# Editing a nanobody against bacterial ribosomal protein uS9

The starting design was a 119-residue nanobody (VHH) modelled with all three CDR loops against bacterial small ribosomal subunit protein uS9. All structures and effects on binding described here came from computational prediction, and none was measured.

Target sequence: MAVSAANDFLGTGRRKSSVARVRLRPGSGNIVVNKKSLEEYFVRQQDRSAVTAPLEQAGKQAEIDVVIRVHGGGTTGQSGACRLGIARALAKFDPELEAGLREAHLMTRDGRMKERKKPGLRGARKSTQFSKR

Starting design: EVQLVESGGGLVQPGGSLTLSCAASGFTIRYYAMAWYRQAPGKKRELVAGINYRGDTRYMDSVKGRFTISRDNAKNSVYLQMNSLRAEDTAVYYCATRIIDGDDLEPVWGQGTLVTVSS

Folding the sequences together gives this model.
């Protein structure tokens, strides 16, 4: 019997050698990664936070279910791939979310590279209080 | 074998209160989002309240401030406290979730408990 995935919004994220294929749909906030819950698959809080970040940025963490298959790389690469895949799928789910996701640097393979360093720019503002931390 | 069983429905006067309970068996709710839906005769089933695994909640607009969803993972149960009940809250209330089944999530629904708000 086919699963009711007809309304899934898809996104693929890559980080180093990790690839995450994300499906998301309206729901209640469940997240499945490789047939396991988020807490079972990513045991470190930093990795779990990376996965949930785009949902929290969009305010959808209690409204959307996410199903992910991820492979390759280590767990940090995998959680980063998931983050990007979720952000891309969210932008398809609701295009109005894209601007906020981009501003939070969640739609590039490395949200840090937006804070180019060097020189000239340094400091100025580092408006990265964020990354800083 | 996986089941959700609602209880606590009944007849209540406008302005009254009820607490609905949902007991889960066959799985632990700890890692899952849980929700209450309702369906009045002749109407479509609608989401009333939801709560994710971390405790973040959401409510439909017409029940905000009157209804509270909560979870007790140790008792494997979810609750809906309904205060200031109105006639339009009359419906069959269902507990629902989606659980991991292979590579996807499979919906699980309870049988429902009837709430009637009438003078």
């Amino acid at each position: 019997m086919a699963v009711s995935a007809a309304n899934d919004f898809l996104g693929t994220g890559r980080r180093k050698s990790s690839v995450a294929r994300v499906r998301l749909r309206p729901g209640s906030g469940n997240i499945v990664v490789n047939k396991k819950s988020l807490e079972e698959y990513f045991v470190r809080q930093q990795d779990r936070s990376a996965v949930t970040a785009p949902l929290e940025q969009a305010g959808k963490q209690a409204e959307i279910d996410v199903v992910i298959r991820v492979h390759g790389g280590g767990t940090t690469g995998q959680s980063g791939a998931c983050r990007l895949g979720i952000a891309r799928a969210l932008a398809k789910f609701d295009p109005e979310l894209e601007a906020g996701l981009r501003e939070a640097h969640l739609m590039t393979r490395d949200g840090r590279m937006k804070e180019r360093k060097k020189p000239g720019l340094r400091g100025a503002r580092k408006s990265t209080q964020f990354s800083k931390r | 074998e996986v089941q959700l069983v609602e209880s606590g429905g009944g007849l209540v006067q406008p302005g009254g209160s009820l607490t609905l309970s949902c007991a889960a068996s066959g799985f632990t709710i700890r890692y899952y989002a849980m929700a209450w839906y309702r369906q009045a005769p002749g109407k479509k089933r609608e989401l009333v309240a939801g709560i994710n695994y971390r405790g973040d909640t959401r409510y439909m607009d017409s029940v905000k401030g009157r209804f509270t969803i909560s979870r007790d993972n140790a008792k494997n149960s979810v609750y809906l406290q309904m205060n200031s009940l109105r006639a339009e809250d009359t419906a069959v209330y269902y507990c629902a979730t989606r659980i991991i089944d292979g590579d996807d999530l499979e919906p699980v629904w309870g049988q429902g408990t009837l709430v009637t708000v009438s003078s």

Residues are numbered sequentially along each chain, not by an antibody scheme. In the binder's CDR1, Y31 lay against target S37, E39 and E40, while A33 rested on the target loop at S28 to N30. CDR2 met target Q61 to E63 and reached the helical glutamates E39 and E56. CDR3 mixed packing with charge: binder I100 and L105 both touched target V32, binder D103 and D104 paired with target arginines, and binder R98 formed a salt bridge with target D65.

Each trial applied one or more binder edits to the working design, meaning the best design up to that point.

## Trial 1: Y31F + D56S

Y31F + D56S was computed to be unfavorable, and the starting design stayed in place. Phenylalanine removed the hydroxyl from a ring lying against the polar target residues S37, E39 and E40, while serine shortened and neutralized the side chain beside target Q61. The variant could not be placed reliably on the target, so its contacts were unknown, and either edit could have been responsible.

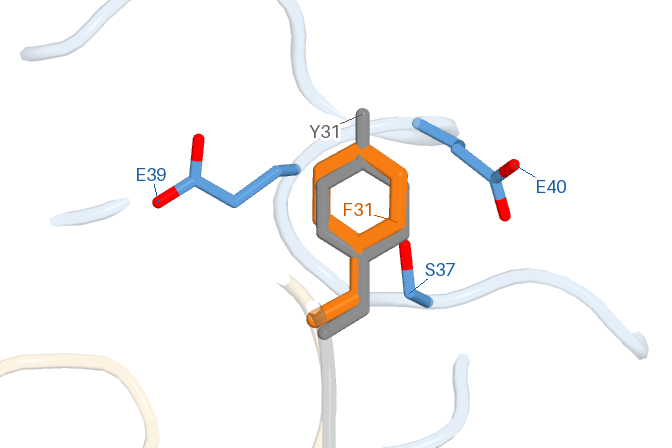
Y31F beside target S37, E39 and E40, with the old side chain in gray, the new one in orange and target residues in blue. Each close-up shows one of several predicted models, with close polar atoms joined by dashes; the discussion ignores those that don't recur across predictions.

## Trial 2: Y53W + D104K + L105Y

The predicted effect of Y53W + D104K + L105Y was strongly negative, and the edits were dropped. Binder D104 had formed salt bridges with target R23 and R25, so a lysine there would be expected to meet repulsion. Binder L105 had fitted against target N30, V32, D65 and V67, and binder Y53 against target E39, and both became bulkier. Charge reversal was a plausible cause, but with no dependable pose it could not be separated from crowding.

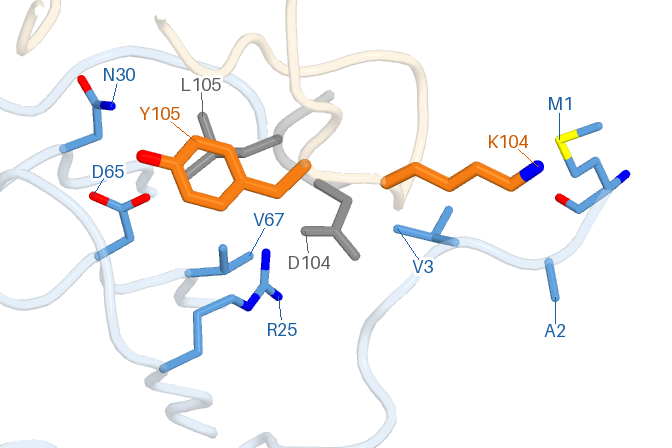
L105Y and D104K laid onto the earlier design's pose, with target residues including R25, N30, D65 and V67.

## Trial 3: N52L

N52L was computed to be about neutral and was not carried forward. The CDR2 asparagine had hydrogen-bonded to the backbone of target Q61, whereas leucine leaned against target Q61 and A62. Elsewhere, binder R58 gained a salt bridge to target E63 and binder T97 a hydrogen bond to target N30, while packing on target S28 and K35 was lost. These gains and losses may have roughly cancelled.

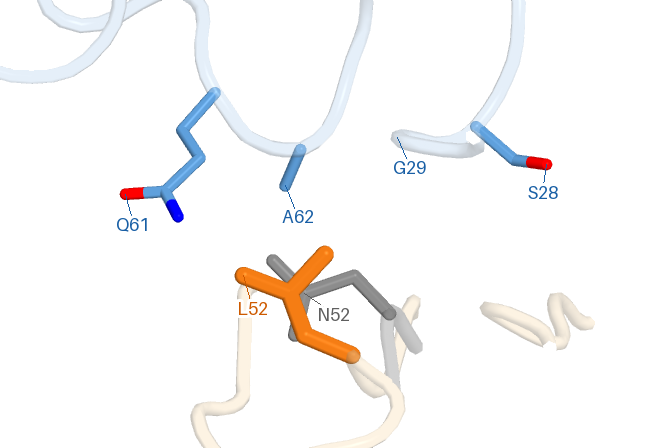
N52L with target S28, G29, Q61 and A62.

## Trial 4: D56G + L105M

Together, D56G + L105M had a large negative predicted effect, leaving the working design unchanged. Glycine removed the side chain that had touched target Q61 and may have loosened CDR2. Methionine kept binder position 105 hydrophobic, but put a longer, more flexible chain where a branched one had covered target V32 and V67. No reliable complex emerged to show which change mattered.

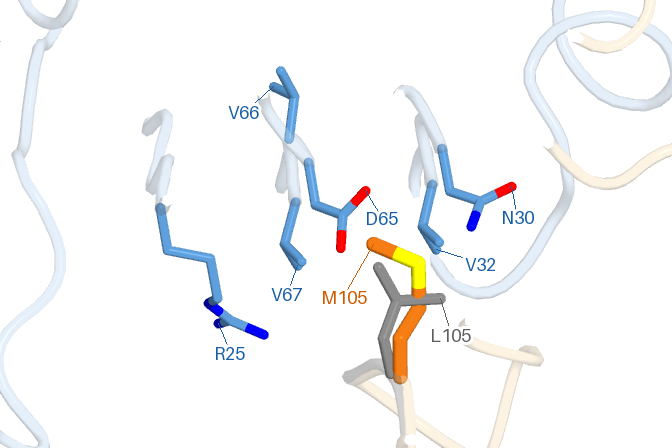
L105M with target residues including N30, V32, D65 and V67.

## Trial 5: Y31V + A35V + L105R

Y31V + A35V + L105R was computed to be highly unfavorable and was discarded. Valine at binder position 31 offered much less surface than the ring that had spanned target S37, E39 and E40. Arginine at binder position 105 brought a charge to a site partly made of target valines, and binder A35 had only grazed target S28. Lost packing was a reasonable inference, although the variant's placement was uncertain and no edit was tested alone.

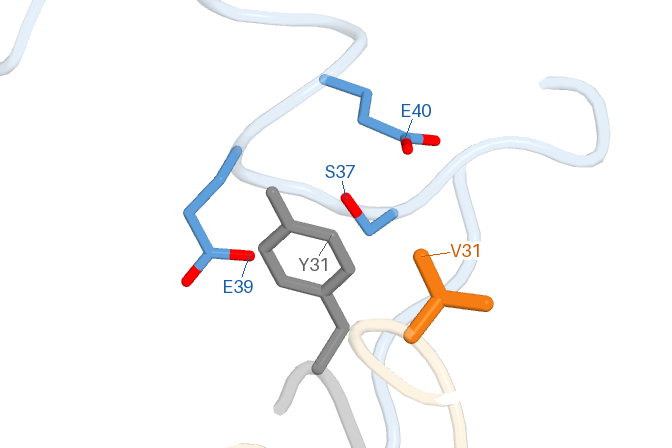
Y31V with target S37, E39 and E40.

## Trial 6: Y32F + A33G + R98Y

For Y32F + A33G + R98Y the predicted effect was negative, so none was kept. Binder Y32 had made only marginal contact with target N30, but binder A33 had sat on target S28 and G29, and glycine took away its methyl group. Binder R98 had hydrogen-bonded to target P26 and N30 and formed a salt bridge with target D65. Tyrosine could not make that salt bridge, though it also removed a positive charge near target R25. The model gave no trustworthy pose from which to weigh these changes.

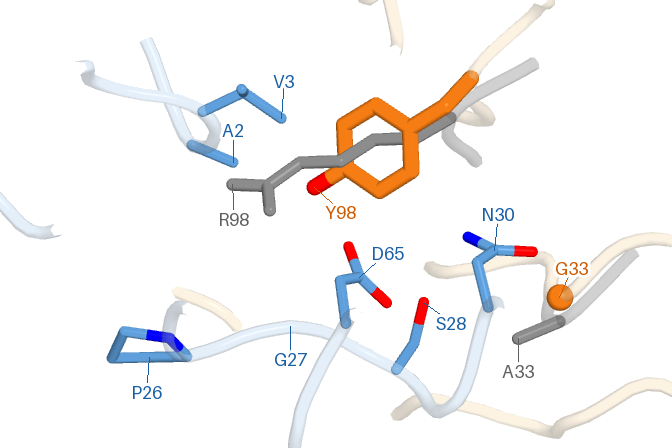
R98Y and A33G with target residues including P26, S28, N30 and D65.

## Trial 7: Y31N + I100L

Y31N + I100L was computed to be unfavorable and was set aside. Asparagine kept binder position 31 polar but gave up the aromatic ring. In CDR3, I100 had nestled against target V32, K35, K36 and S37, and leucine offered the same volume with different branching. Shape may have mattered at either site, but the pose was too uncertain to confirm this.

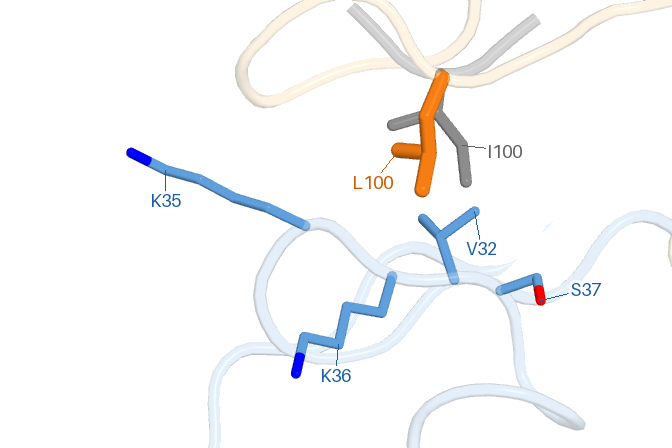
I100L with target V32, K35, K36 and S37.

## Trial 8: A33H + N52Q

A strongly negative effect was predicted for A33H + N52Q, and the working design was left as it was. Binder A33 had lain close enough to the target loop for its backbone to hydrogen-bond with N30, which may have left little room for histidine. Glutamine lengthened the binder side chain that had bonded to the backbone of target Q61. Because N52L had given up that bond at little predicted cost, histidine was the likelier cause, though no reliable structure was available to check.

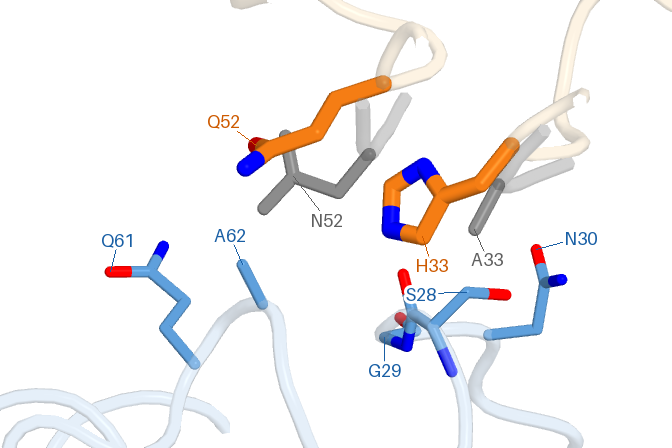
A33H and N52Q with target S28, G29, N30, Q61 and A62.

## Trial 9: D56Y

D56Y was computed to be favorable, and the variant became the working design. Both the old and new CDR2 residues packed against target Q61. The tyrosine ring may have covered that glutamine more fully, and it removed a negative charge from a loop facing target E56 and E63. Binder W109 also picked up a contact with target M1. The improvement belonged to this single edit, although the contacts did not settle its mechanism.

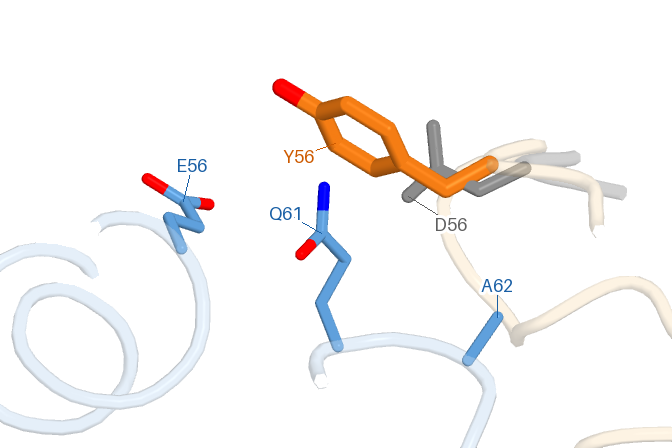
D56Y with target E56, Q61 and A62.

## Trial 10: Y56V + I100A + G102Y

The predicted effect of Y56V + I100A + G102Y was large and negative, and the edits were not retained. Valine replaced the ring against target Q61, and alanine cut back the CDR3 side chain that had met target V32, K36 and S37. Binder G102 had only brushed target K35, but a tyrosine there could have restricted the loop's shape. The variant had no well-defined placement, so these explanations remained tentative.

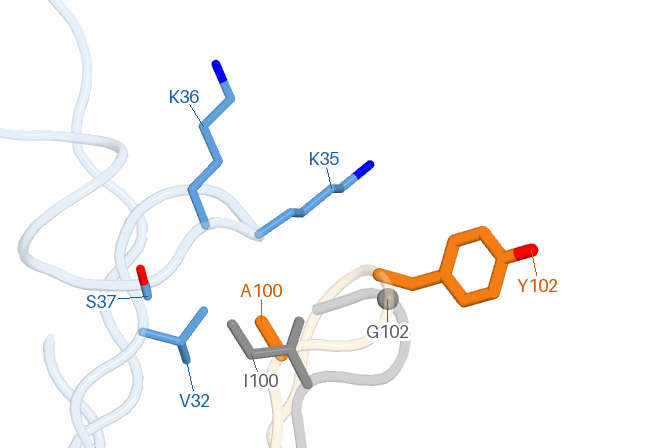
I100A and G102Y with target V32, K35, K36 and S37.

## Trial 11: I29M + Y53S

I29M + Y53S had a positive predicted effect, and both edits joined D56Y in the working design. Where binder Y53 had packed against target E39, serine made a hydrogen bond to it, a natural pairing for a hydroxyl and a glutamate. Binder position 29 made no consistent target contact before or after. Binder N52 gained packing on target G29, while binder R98 lost its hydrogen bonds to target P26 and N30. The smaller serine may have let CDR2 settle differently, but an indirect contribution from methionine could not be excluded.

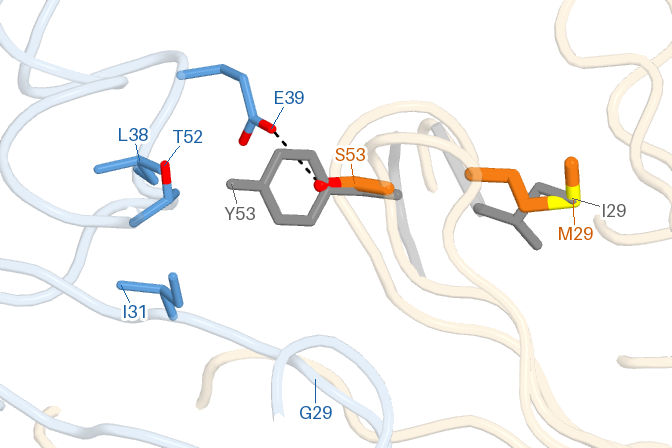
Y53S and I29M with target G29, I31, L38, E39 and T52.

## Trial 12: S53Y + R54L + Y56D

S53Y + R54L + Y56D was computed to be very unfavorable and was rejected. Two edits restored starting residues, removing the serine bonded to target E39 and the ring beside target Q61. The third replaced binder R54, which had touched target T52 and formed a salt bridge with target E56. No dependable pose was obtained. Trial 9 suggested that the return to aspartate contributed, but the shares of the other edits were unknown.

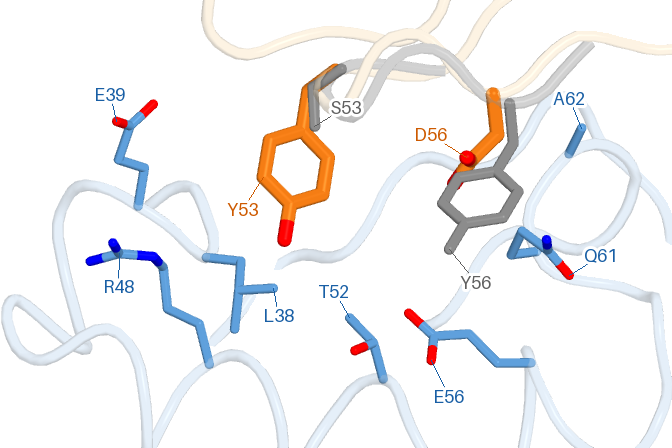
S53Y and Y56D with target residues including L38, E39, E56 and Q61.

## Trial 13: R58D

The predicted effect of R58D was negative, so arginine stayed. This CDR2 residue had lain along target A62 and E63 and formed a salt bridge with the latter. Aspartate lost those contacts and placed its own negative charge near target E63. Exchanging attraction for repulsion, along with the shorter reach, probably explained the result.

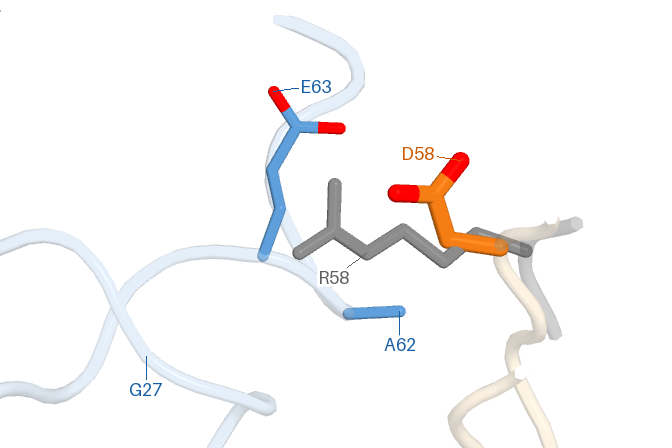
R58D with target G27, A62 and E63.

## Trial 14: S53F + R54Q + E106A

S53F + R54Q + E106A was computed to be favorable, and all three edits entered the working design. Phenylalanine traded serine's hydrogen bond to target E39 for packing against target I31 and L38, hydrophobic partners suited to a nonpolar ring. Binder Q54 only skimmed target T52 and E56, giving up arginine's salt bridge, and binder R98 lost its salt bridge to target D65. Binder position 106 had no persistent target contact in either form. The new packing may have outweighed the lost charge pairs, but the trial did not isolate it.

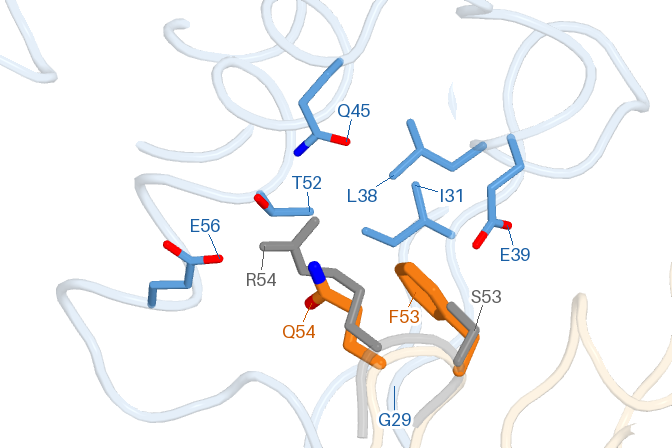
S53F and R54Q with target residues including I31, L38, E39, T52 and E56.

## Trial 15: R98E

R98E had a negative predicted effect and was not adopted. In the working design, binder R98 again made a backbone hydrogen bond to target N30. With glutamate that bond was absent, and a negative charge sat close to target D65. Repulsion was a likely cause, suggesting that charge mattered here even when no salt bridge was present to lose.

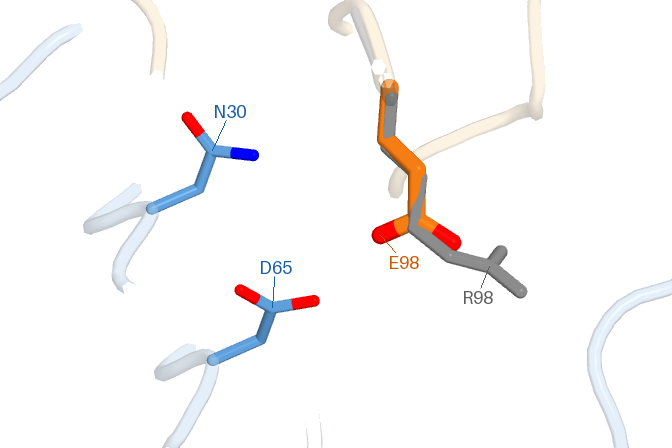
R98E with target N30 and D65.

## The resulting design: I29M + Y53F + R54Q + D56Y + E106A

The best design overall was the one from trial 14. It was computed to be far more favorable than the start, and its interface was predicted with confidence.

Final design: EVQLVESGGGLVQPGGSLTLSCAASGFTMRYYAMAWYRQAPGKKRELVAGINFQGYTRYMDSVKGRFTISRDNAKNSVYLQMNSLRAEDTAVYYCATRIIDGDDLAPVWGQGTLVTVSS

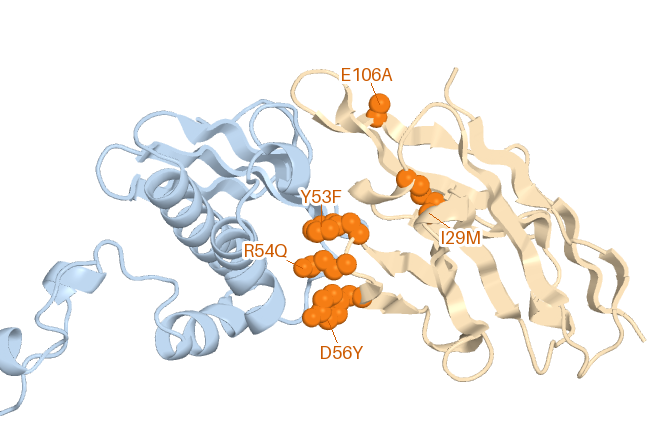
The whole final complex, with the target in pale blue, the binder in pale orange and side chains that differ from the start as orange spheres.

## What this target wants from a binder

The predictions favored aromatic packing in CDR2, with binder Y56 against target Q61 and binder F53 against target I31 and L38. Only the tyrosine's benefit was shown by a single edit, and serine at binder position 53 also appeared in an improved design. Binder position 52 accepted either asparagine or leucine, and the best design did without a salt bridge from position 54.

The favored designs kept the remaining packing residues: aromatic Y31 over target S37, E39 and E40, small A33 against the target's S28 to N30 loop, and branched, hydrophobic I100 and L105 around target V32. Every variant that altered one of these was computed to be unfavorable, though always with other edits present.

The predictions also favored matching charge locally. Acidic binder D103 and D104 faced the basic patch of target R23, R25, K35 and R69, while arginine suited binder positions 58 and 98, near target E63 and D65. The clearest thing to avoid was an acidic residue at either of those arginine positions. On weaker evidence from combined edits, the predictions also argued against a positive charge at binder position 104 or 105, bulk at 33, and smaller side chains at 31 or 100.